The target is a putative transcriptional regulator from Eubacteriales.

Target sequence: MGLKLKIKRIEKGFKQYEFAEKLGVSRYYLSALERGKINNPSIELMKLISELLDTTVSELFFSDEE

Starting antibody Fv, with each chain numbered sequentially: VH: QVQLQESGPGLVKPSETLSLTCTVSGGSITNSDDYYGWIRQPPGKGLEWIGSIFYNGNAFYNPSLKSRVTISVDTSKNQFSLKMNSMTAADTAVYYCARISLRVVRSGGPFTLLYIDYWGQGTLVTVSS VL: QSALTQPPSVSGAPGQRVAISCTGSSANIGARHFVHWYQQLPRTAPKLLIYGNSQRASGVPDRFSGSQSGTSASLVITGLQPEDEADYFCQSYDNSLGAEVFGTGTKVTVL

In silico complex, binder last:
């Protein structure tokens, strides 16, 4: 989940600071989400992240079964 | 309990590089809940956050200082450090190292608590010829 | 151009109530970032007083209370005591700066 998010953010050309600002979260929160410290972001936040990364909530957050 | 202790020179010449080390005792810096950072306070003035580092080496810097600041961590010594280039008289201040606690709040929304729970005693750094 | 502004000083007699405002913006307190408060006694390092808007740190008397509303926060000291004479700083995170920010500081004087 967190690694897939980080990879997609980088592929879309967002710096972590820049993306955190667009999400309305701190750099610390986004960093914690990307490293897997936070496993249960809100549905509203997951939707916003997925929209900004041009993907679906299901694909980004619920397909990390490898 | 956790204690933080600054060490380094108290006097730096203009244009030279400040180098400070913070030694952490009573706990390990390899904790996923904590960041370690530097804050400064010019004499008689307020507090300014310089930057913070996670034990994996990822650092966040105050944008106003980013071009001349480097924070690093040495997990084997339980230490982290500050280097600040091109010092001027305006950089004269007490420098504090700090532990910054990260807590995840369970209530809805993307909330984390991010506060300083331990401060070092501070070390005065004077920039003078 | 501080992101968080506090009155420079407040004063009160022993036993009285004083309040310290921390005025922010939509980029920090108004963006739902928590406010924390630090007490700095004369010639000492700051110490954590209040975190998460209203939670007291360990060992902090209940005469200290914090609150947040809109883009501002407040620290209230009731039953003011001589040992409360100190500098008080609020702190939050600012989205537009991408940085932790401290308030301008308030000196509390006990008369």
């Amino acid at each position: 989940m967190g690694l897939k998010l980080k990879i997609k953010r980088i592929e879309k050309g967002f710096k972590q600071y820049e993306f955190a600002e667009k999400l309305g979260v701190s750099r610390y929160y986004l960093s914690a989400l990307e490293r897997g410290k936070i496993n249960n972001p809100s549905i509203e936040l997951m939707k916003l992240i997925s929209e900004l990364l041009d993907t679906t909530v299901s694909e980004l957050f619920f397909s990390d079964e490898e | 309990q956790v204690q933080l202790q600054e060490s380094g020179p108290g006097l730096v010449k203009p244009s030279e590089t400040l180098s400070l080390t913070c030694t952490v005792s009573g706990g390990s810096i390899t904790n996923s809940d904590d960041y370690y950072g530097w804050i400064r306070q010019p004499p008689g003035k307020g507090l300014e956050w310089i930057g913070s580092i996670f034990y994996n080496g990822n650092a966040f810097y105050n944008p106003s200082l980013k071009s001349r600041v480097t924070i690093s961590v040495d997990t084997s010594k339980n230490q982290f450090s500050l280097k600040m280039n091109s010092m001027t008289a305006a950089d004269t201040a007490v420098y504090y190292c700090a532990r910054i606690s990260l807590r995840v709040v369970r209530s809805g929304g993307p909330f984390t608590l991010l506060y300083i729970d331990y401060w070092g005693q501070g070390t005065l750094v004077t920039v003078s010829s | 151009q501080s992101a968080l502004t506090q009155p420079p000083s407040v004063s009160g007699a022993p036993g009285q109530r004083v309040a310290i405002s921390c005025t922010g913006s939509s980029a920090n307190i108004g963006a739902r970032h928590f406010v924390h408060w630090y007490q700095q006694l004369p010639r000492t390092a700051p110490k954590l007083l209040i975190y998460g808007n209203s939670q007291r740190a360990s060992g902090v008397p209940d005469r200290f209370s914090g609150s947040q509303s809109g883009t501002s926060a407040s620290l209230v000291i009731t039953g003011l005591q001589p040992e409360d004479e100190a500098d008080y700083f609020c702190q939050s995170y600012d989205n537009s700066l991408g940085a932790e920010v401290f308030g301008t500081g308030t000196k509390v004087t006990v008369l």

All structures and binding effects described here are computed predictions, and none is an experimental measurement.

## Trial 1: VL position 95

With VL N95→D, predicted affinity falls relative to the starting design, which remains the incumbent. VL N95 lies in CDR-L3 and only grazes the target's E21, G24 and V25. Aspartate is nearly the same shape as asparagine but carries a negative charge, which may be unwelcome near the acidic E21. The variant cannot be placed on the target with confidence, so that explanation is tentative.

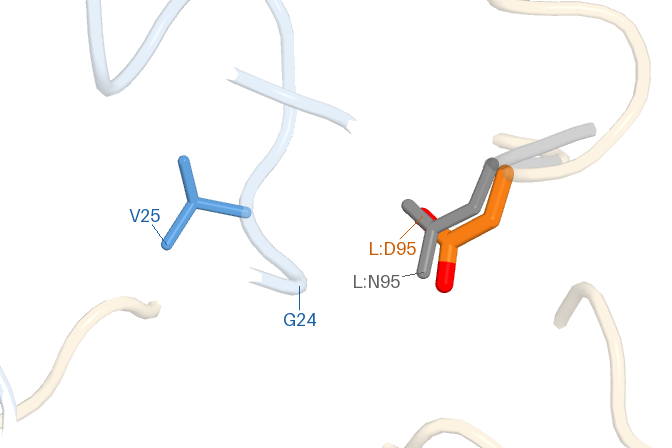
VL N95→D beside target G24 and V25, with the old side chain in gray, the new one in orange and target residues in blue. Dashes in these pictures mark polar contacts in a single prediction; the description keeps to bonds found in a majority of the models.

## Trial 2: VH positions 32 and 35

VH S32→G/Y35→D is predicted to impair binding severely. Both positions are in CDR-H1. VH S32 only brushes the target's R35 and K37, whereas VH Y35 packs against target Y28 and hydrogen-bonds to target R35. Tyrosine can do both jobs because it holds a hydroxyl at the end of a broad ring, and aspartate has neither that surface nor that reach. Losing the ring is a plausible cause, but no reliable pose emerges, and the more flexible glycine may also contribute. The incumbent stays.

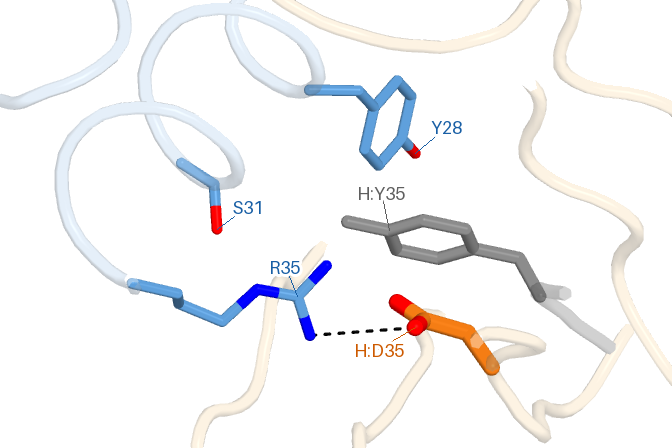
VH Y35→D with target Y28, S31 and R35.

## Trial 3: VL position 93

Predicted binding is weaker with VL Y93→D, and the substitution is dropped. In the incumbent, this CDR-L3 tyrosine rests against the target's S26 and Y28 and forms a hydrogen bond to the backbone of target R27. The variant's pose is too uncertain to read, but a short, charged side chain is probably unable to cover the same surface or reach the same backbone.

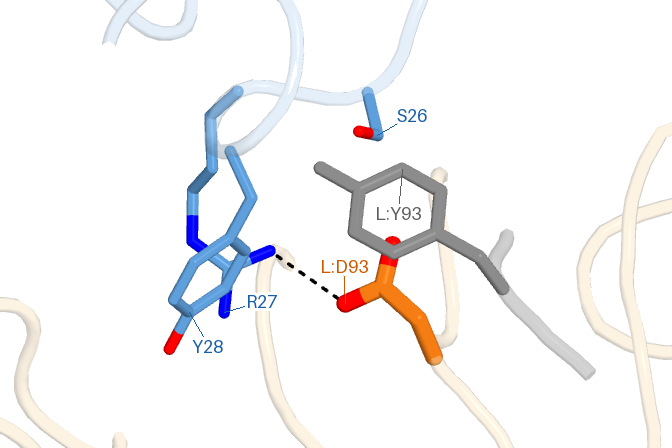
VL Y93→D with target S26, R27 and Y28.

## Trial 4: VH positions 33 and 54

The pair VH D33→Q/F54→Q is predicted to be deleterious, so the starting design is still the incumbent. VH D33, in CDR-H1, forms a salt bridge with target K37, and VH F54, in CDR-H2, packs against target R35. These are two ways to engage a basic residue: pair with its charge, or lay a ring along its side chain. Glutamine offers neither charge nor ring. With no trustworthy pose and two simultaneous changes, the loss cannot be assigned to either one.

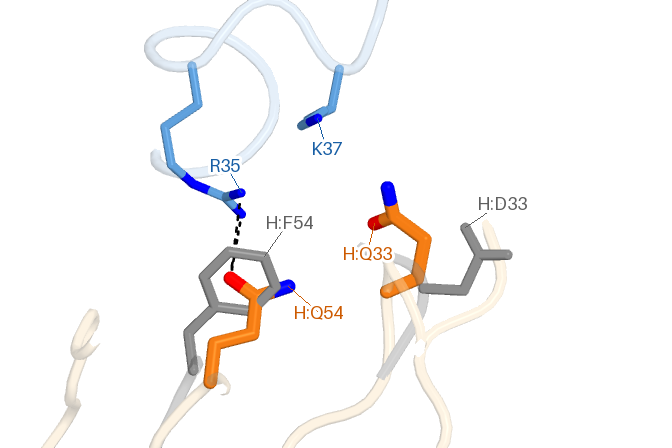
VH D33→Q/F54→Q with target R35 and K37.

## Trial 5: VH position 111

Predicted affinity rises with VH F111→H, and this variant becomes the incumbent. The CDR-H3 residue makes only glancing contact with target Y29, whether it is phenylalanine or histidine, and the neighboring VH T112 stops packing against Y29. The contacts therefore do not explain the gain. One possibility is that a smaller, more polar ring suits a position at the rim of the interface, or favors a better loop conformation.

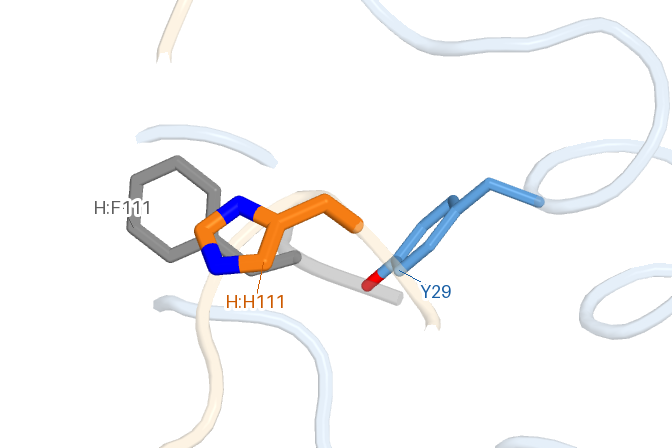
VH F111→H beside target Y29.

## Trial 6: VH position 60

VH F60→N reduces predicted binding and is not kept. The CDR-H2 phenylalanine packs against the target's R27 and Y28. Asparagine still touches both and adds a hydrogen bond to R27. Nearby, VH S52 loses its packing against target Y28, while VH T112 regains contact with target Y29. The likely lesson is that a broad ring serves this helical patch better than a small amide. A new hydrogen bond may earn little, since both partners must give up bonds to water to form it.

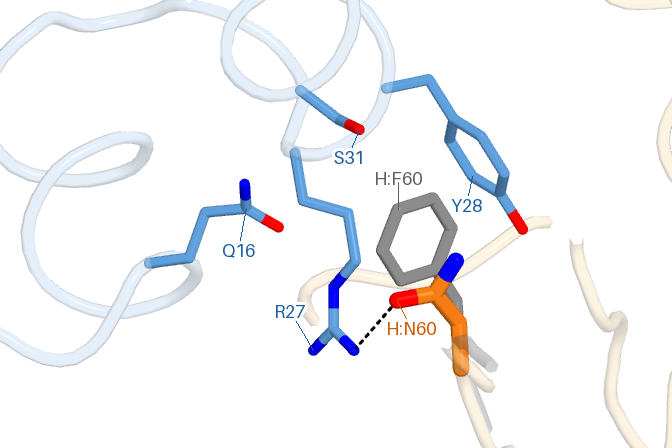
VH F60→N with target Q16, R27, Y28 and S31.

## Trial 7: VH position 54 and VL position 95

For VH F54→Y/VL N95→S, predicted affinity falls sharply, and the incumbent is unchanged. The tyrosine preserves packing against target R35 and adds a hydrogen bond to it. The serine, shorter than asparagine, gives up light contacts with the target's G24, V25 and S26 and remains near E21 only. VH V104 also stops packing against target K37, while VH T112 again meets target Y29.

These modest shifts do not readily account for so large a drop, and neither substitution is isolated. Together with trial 1, the result hints that VL N95 matters more than its light contacts suggest.

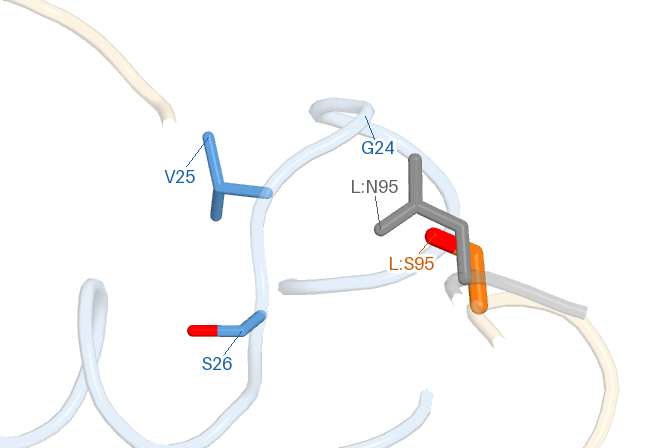
VL N95→S with target G24, V25 and S26.

## Trial 8: VH position 33

On its own, VH D33→Q is predicted to impair binding, so the aspartate stays. Glutamine still lies against target K37, but being neutral it cannot form the salt bridge. VH V104 loses its packing on the same lysine, and VH T112 picks up contact with target Y29. This isolates one half of trial 4, though on a newer incumbent, and suggests that K37 calls for an opposite charge rather than just a polar neighbor.

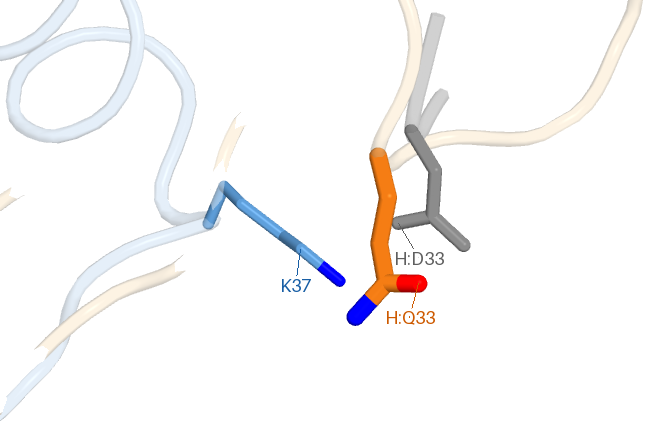
VH D33→Q beside target K37.

## Trial 9: VH positions 36 and 112

Predicted binding is improved by VH Y36→W/T112→A, and both substitutions join VH H111 in the new incumbent. Position 36, in CDR-H1, has no persistent contact with the target as either residue. Position 112, in CDR-H3, skims the target's Y29 and I38 both before and after.

The visible gain lies elsewhere, in a hydrogen bond from the backbone of VH V105 to target N40. A larger ring within the antibody or a smaller side chain in CDR-H3 could help the loop settle against the target, but the trial does not show which substitution is responsible.

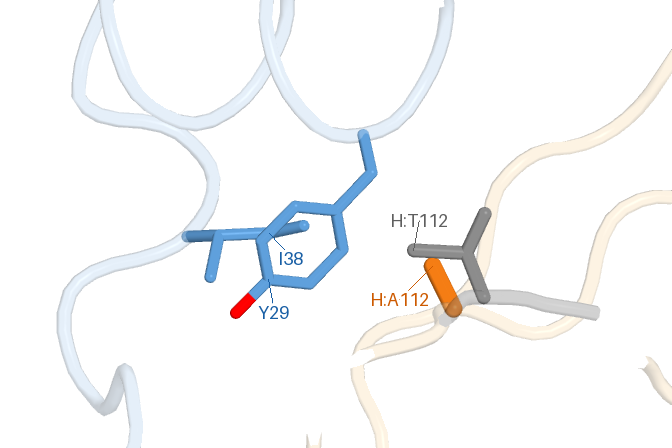
VH T112→A with target Y29 and I38.

## Trial 10: VL position 54

VL S54→D is predicted to be neutral and is not carried forward. Neither the serine nor the aspartate at this CDR-L2 position keeps up any contact with the target. Although the binding site includes several basic residues, an added negative charge seems to offer little when it has no partner within reach.

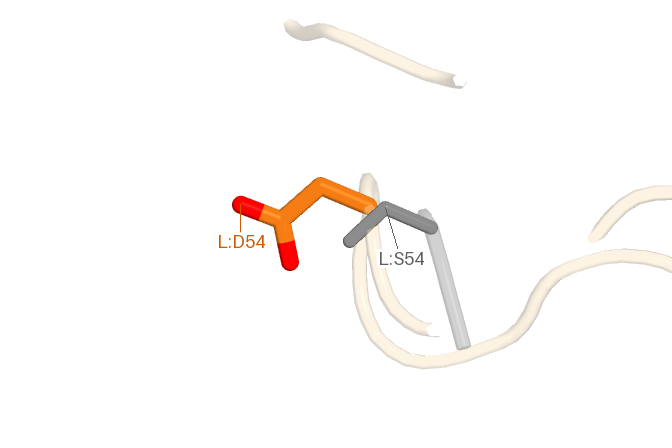
VL S54→D, with no target residue close enough to be drawn.

## Trial 11: VH position 114

Predicted binding is stronger with VH L114→V, which is adopted into the incumbent. Both side chains at this CDR-H3 position pack against target Y28, so the hydrophobic contact survives the loss of a carbon. In CDR-H2, the backbone of VH Y61 gains a hydrogen bond to target R27. The more compact valine may let Y28 and its helix seat a little differently, bringing R27 within range.

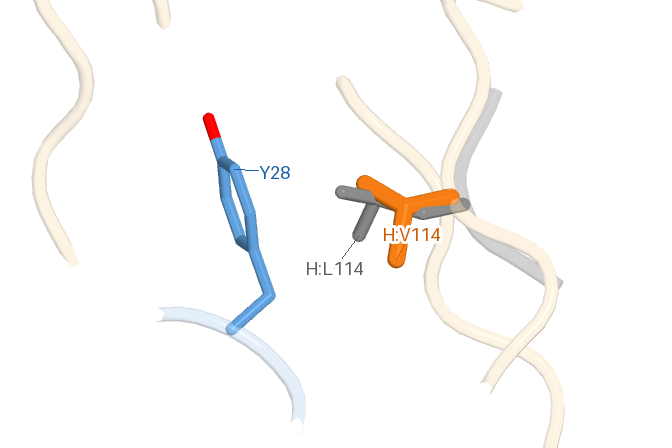
VH L114→V beside target Y28.

## Trial 12: VL position 93

Applied to the current incumbent, VL Y93→D is predicted to be strongly deleterious and is again discarded. This time the contacts can be read. Aspartate forms a salt bridge with target R27, but the tyrosine's packing on the target's S26, R27 and Y28 is gone, as is its hydrogen bond to the R27 backbone.

The effects spread. VH Y61 loses its bond to target R27, VH L102 its packing on target Y28, and VH V104 its packing on target K37. New contacts from VH P110 to target V25 and L45, and from VL R32 to the backbone of target G24, do not compensate. In line with trial 3, the ring appears to position the interface in a way that a charge pair cannot.

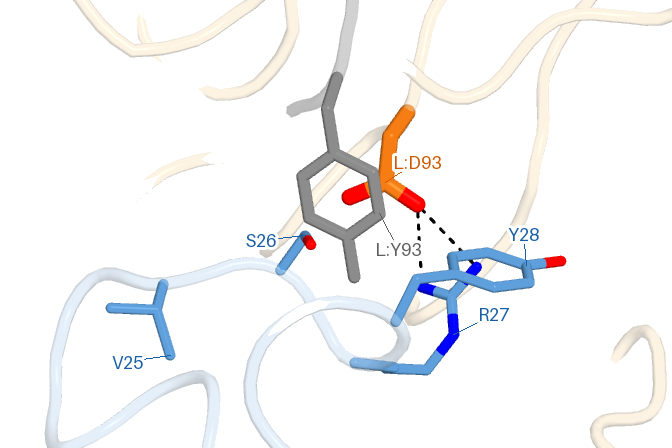
VL Y93→D with target V25, S26, R27 and Y28.

## Trial 13: VH position 107

With VH S107→D, predicted binding is essentially unchanged, and the incumbent keeps its serine. Either residue at this CDR-H3 position has only marginal contact with target N40. The backbone of VH R106 loses a hydrogen bond to N40, while that of VH G108 gains one with the backbone of target S42. The loop seems to exchange one polar contact for another of similar worth.

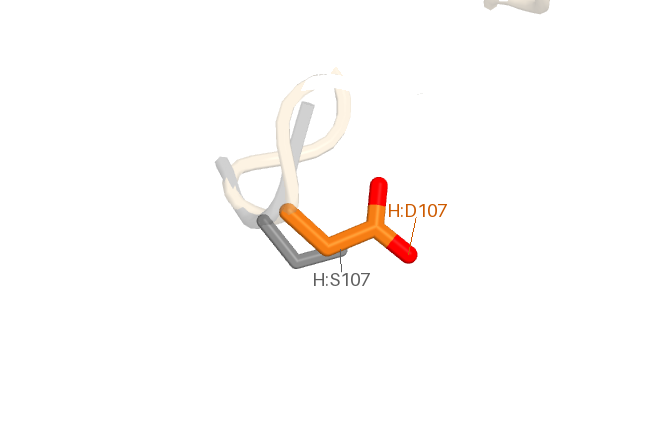
VH S107→D, with no target residue near enough to be shown.

## Trial 14: VH positions 54 and 102

VH F54→Q/L102→Y makes predicted binding much weaker, and the incumbent stands. At position 54, a hydrogen bond to target R35 replaces the ring's packing against it. In CDR-H3, VH L102 fits against the target's Y28, A32 and K37, whereas the bulkier, flatter tyrosine retains only Y28.

CDR-H1 also loses its grip: VH S32 no longer bonds to target R35, nor VH Y35 to target S31 and R35. Gains from VH N58 to target S31 and from VH P110 to target V25 and Y29 fall short of offsetting this. Either substitution could be disturbing the fit around R35. Every variant that replaces VH F54 fares worse, but each carries a second substitution.

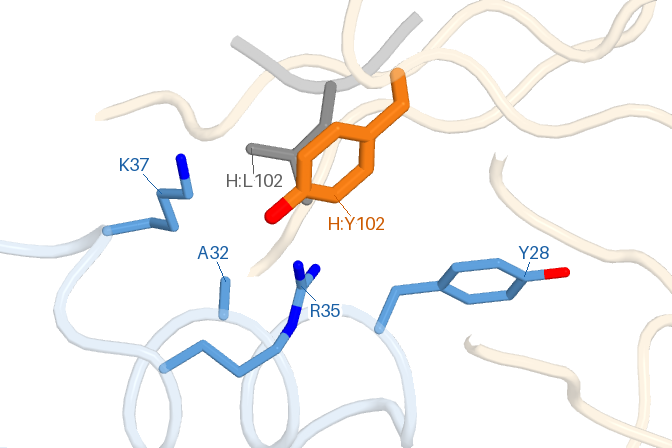
VH L102→Y with target Y28, A32, R35 and K37.

## Trial 15: VH position 111

The reversion VH H111→F lowers predicted affinity, so histidine is retained. Histidine lightly touches the target's G24 and Y29, and phenylalanine only Y29. The backbones of VH V105 and R106 lose their hydrogen bonds to target N40. Around target Y28, VH L102 loses its packing, while VH I100 gains packing and VH Y35 gains a bond to the Y28 backbone. Histidine is thus preferred in two backgrounds, perhaps through its influence on the shape of CDR-H3, since its direct contacts are so slight.

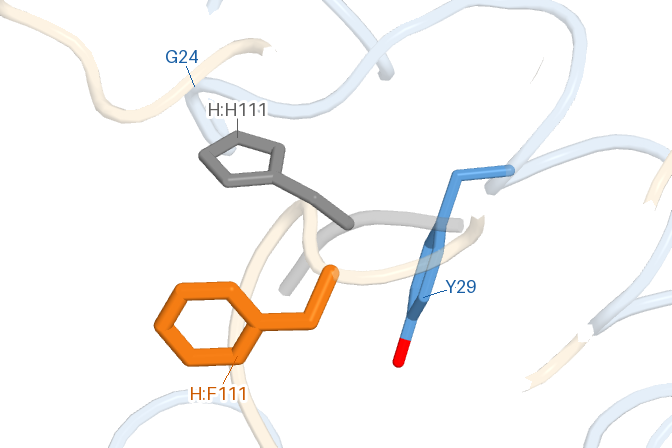
VH H111→F with target G24 and Y29.

## The resulting design

The best design overall is the incumbent from trial 11, carrying VH Y36→W/F111→H/T112→A/L114→V and the original VL. Its predicted binding is far stronger than that of the starting design, and its interface is modelled with moderate confidence.

Final sequence: VH: QVQLQESGPGLVKPSETLSLTCTVSGGSITNSDDYWGWIRQPPGKGLEWIGSIFYNGNAFYNPSLKSRVTISVDTSKNQFSLKMNSMTAADTAVYYCARISLRVVRSGGPHALVYIDYWGQGTLVTVSS VL: QSALTQPPSVSGAPGQRVAISCTGSSANIGARHFVHWYQQLPRTAPKLLIYGNSQRASGVPDRFSGSQSGTSASLVITGLQPEDEADYFCQSYDNSLGAEVFGTGTKVTVL

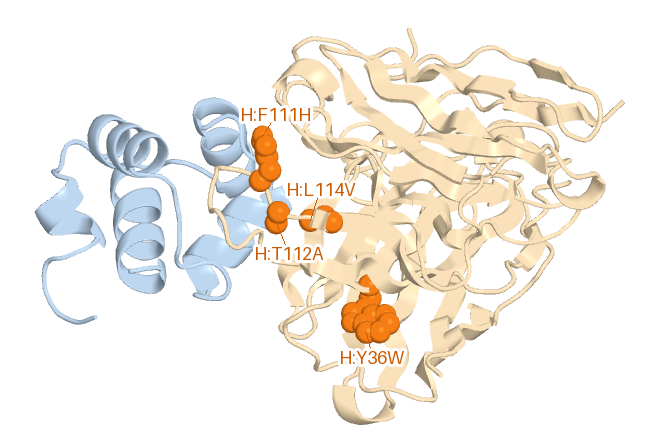
The whole final complex, with the target in pale blue, the antibody in pale orange and the side chains that differ from the start as orange spheres.

## What the target wants from a binder

The predictions favor an interface built around the target helix bearing R27, Y28 and R35. Target Y28 is enclosed by the rings of VH Y35, VH F60 and VL Y93 and the aliphatic VH L102 and V114, with hydrogen bonds from VH S52 and VL E100. Single substitutions support aromatic side chains at VH 60 and VL 93, a compact hydrophobic residue at VH 114, and an acid at VH 33 opposite target K37. They also favor histidine over phenylalanine at VH 111 and asparagine over aspartate at VL 95.

The case for keeping VH Y35, F54 and L102, like that for VH W36 and A112, rests on paired substitutions and is less certain. Beyond the helix, the models favor a CDR-H3 that lays VH V104 against target K37 and I38 and offers its backbone to target N40.

The main thing to avoid is trading a packed ring for a small polar or charged side chain, even one that gains a hydrogen bond or salt bridge. Acids added without a partner bring no predicted benefit. The predicted gains come from keeping the aromatic contacts and the K37 salt bridge while adjusting the residues around them, chiefly in CDR-H3.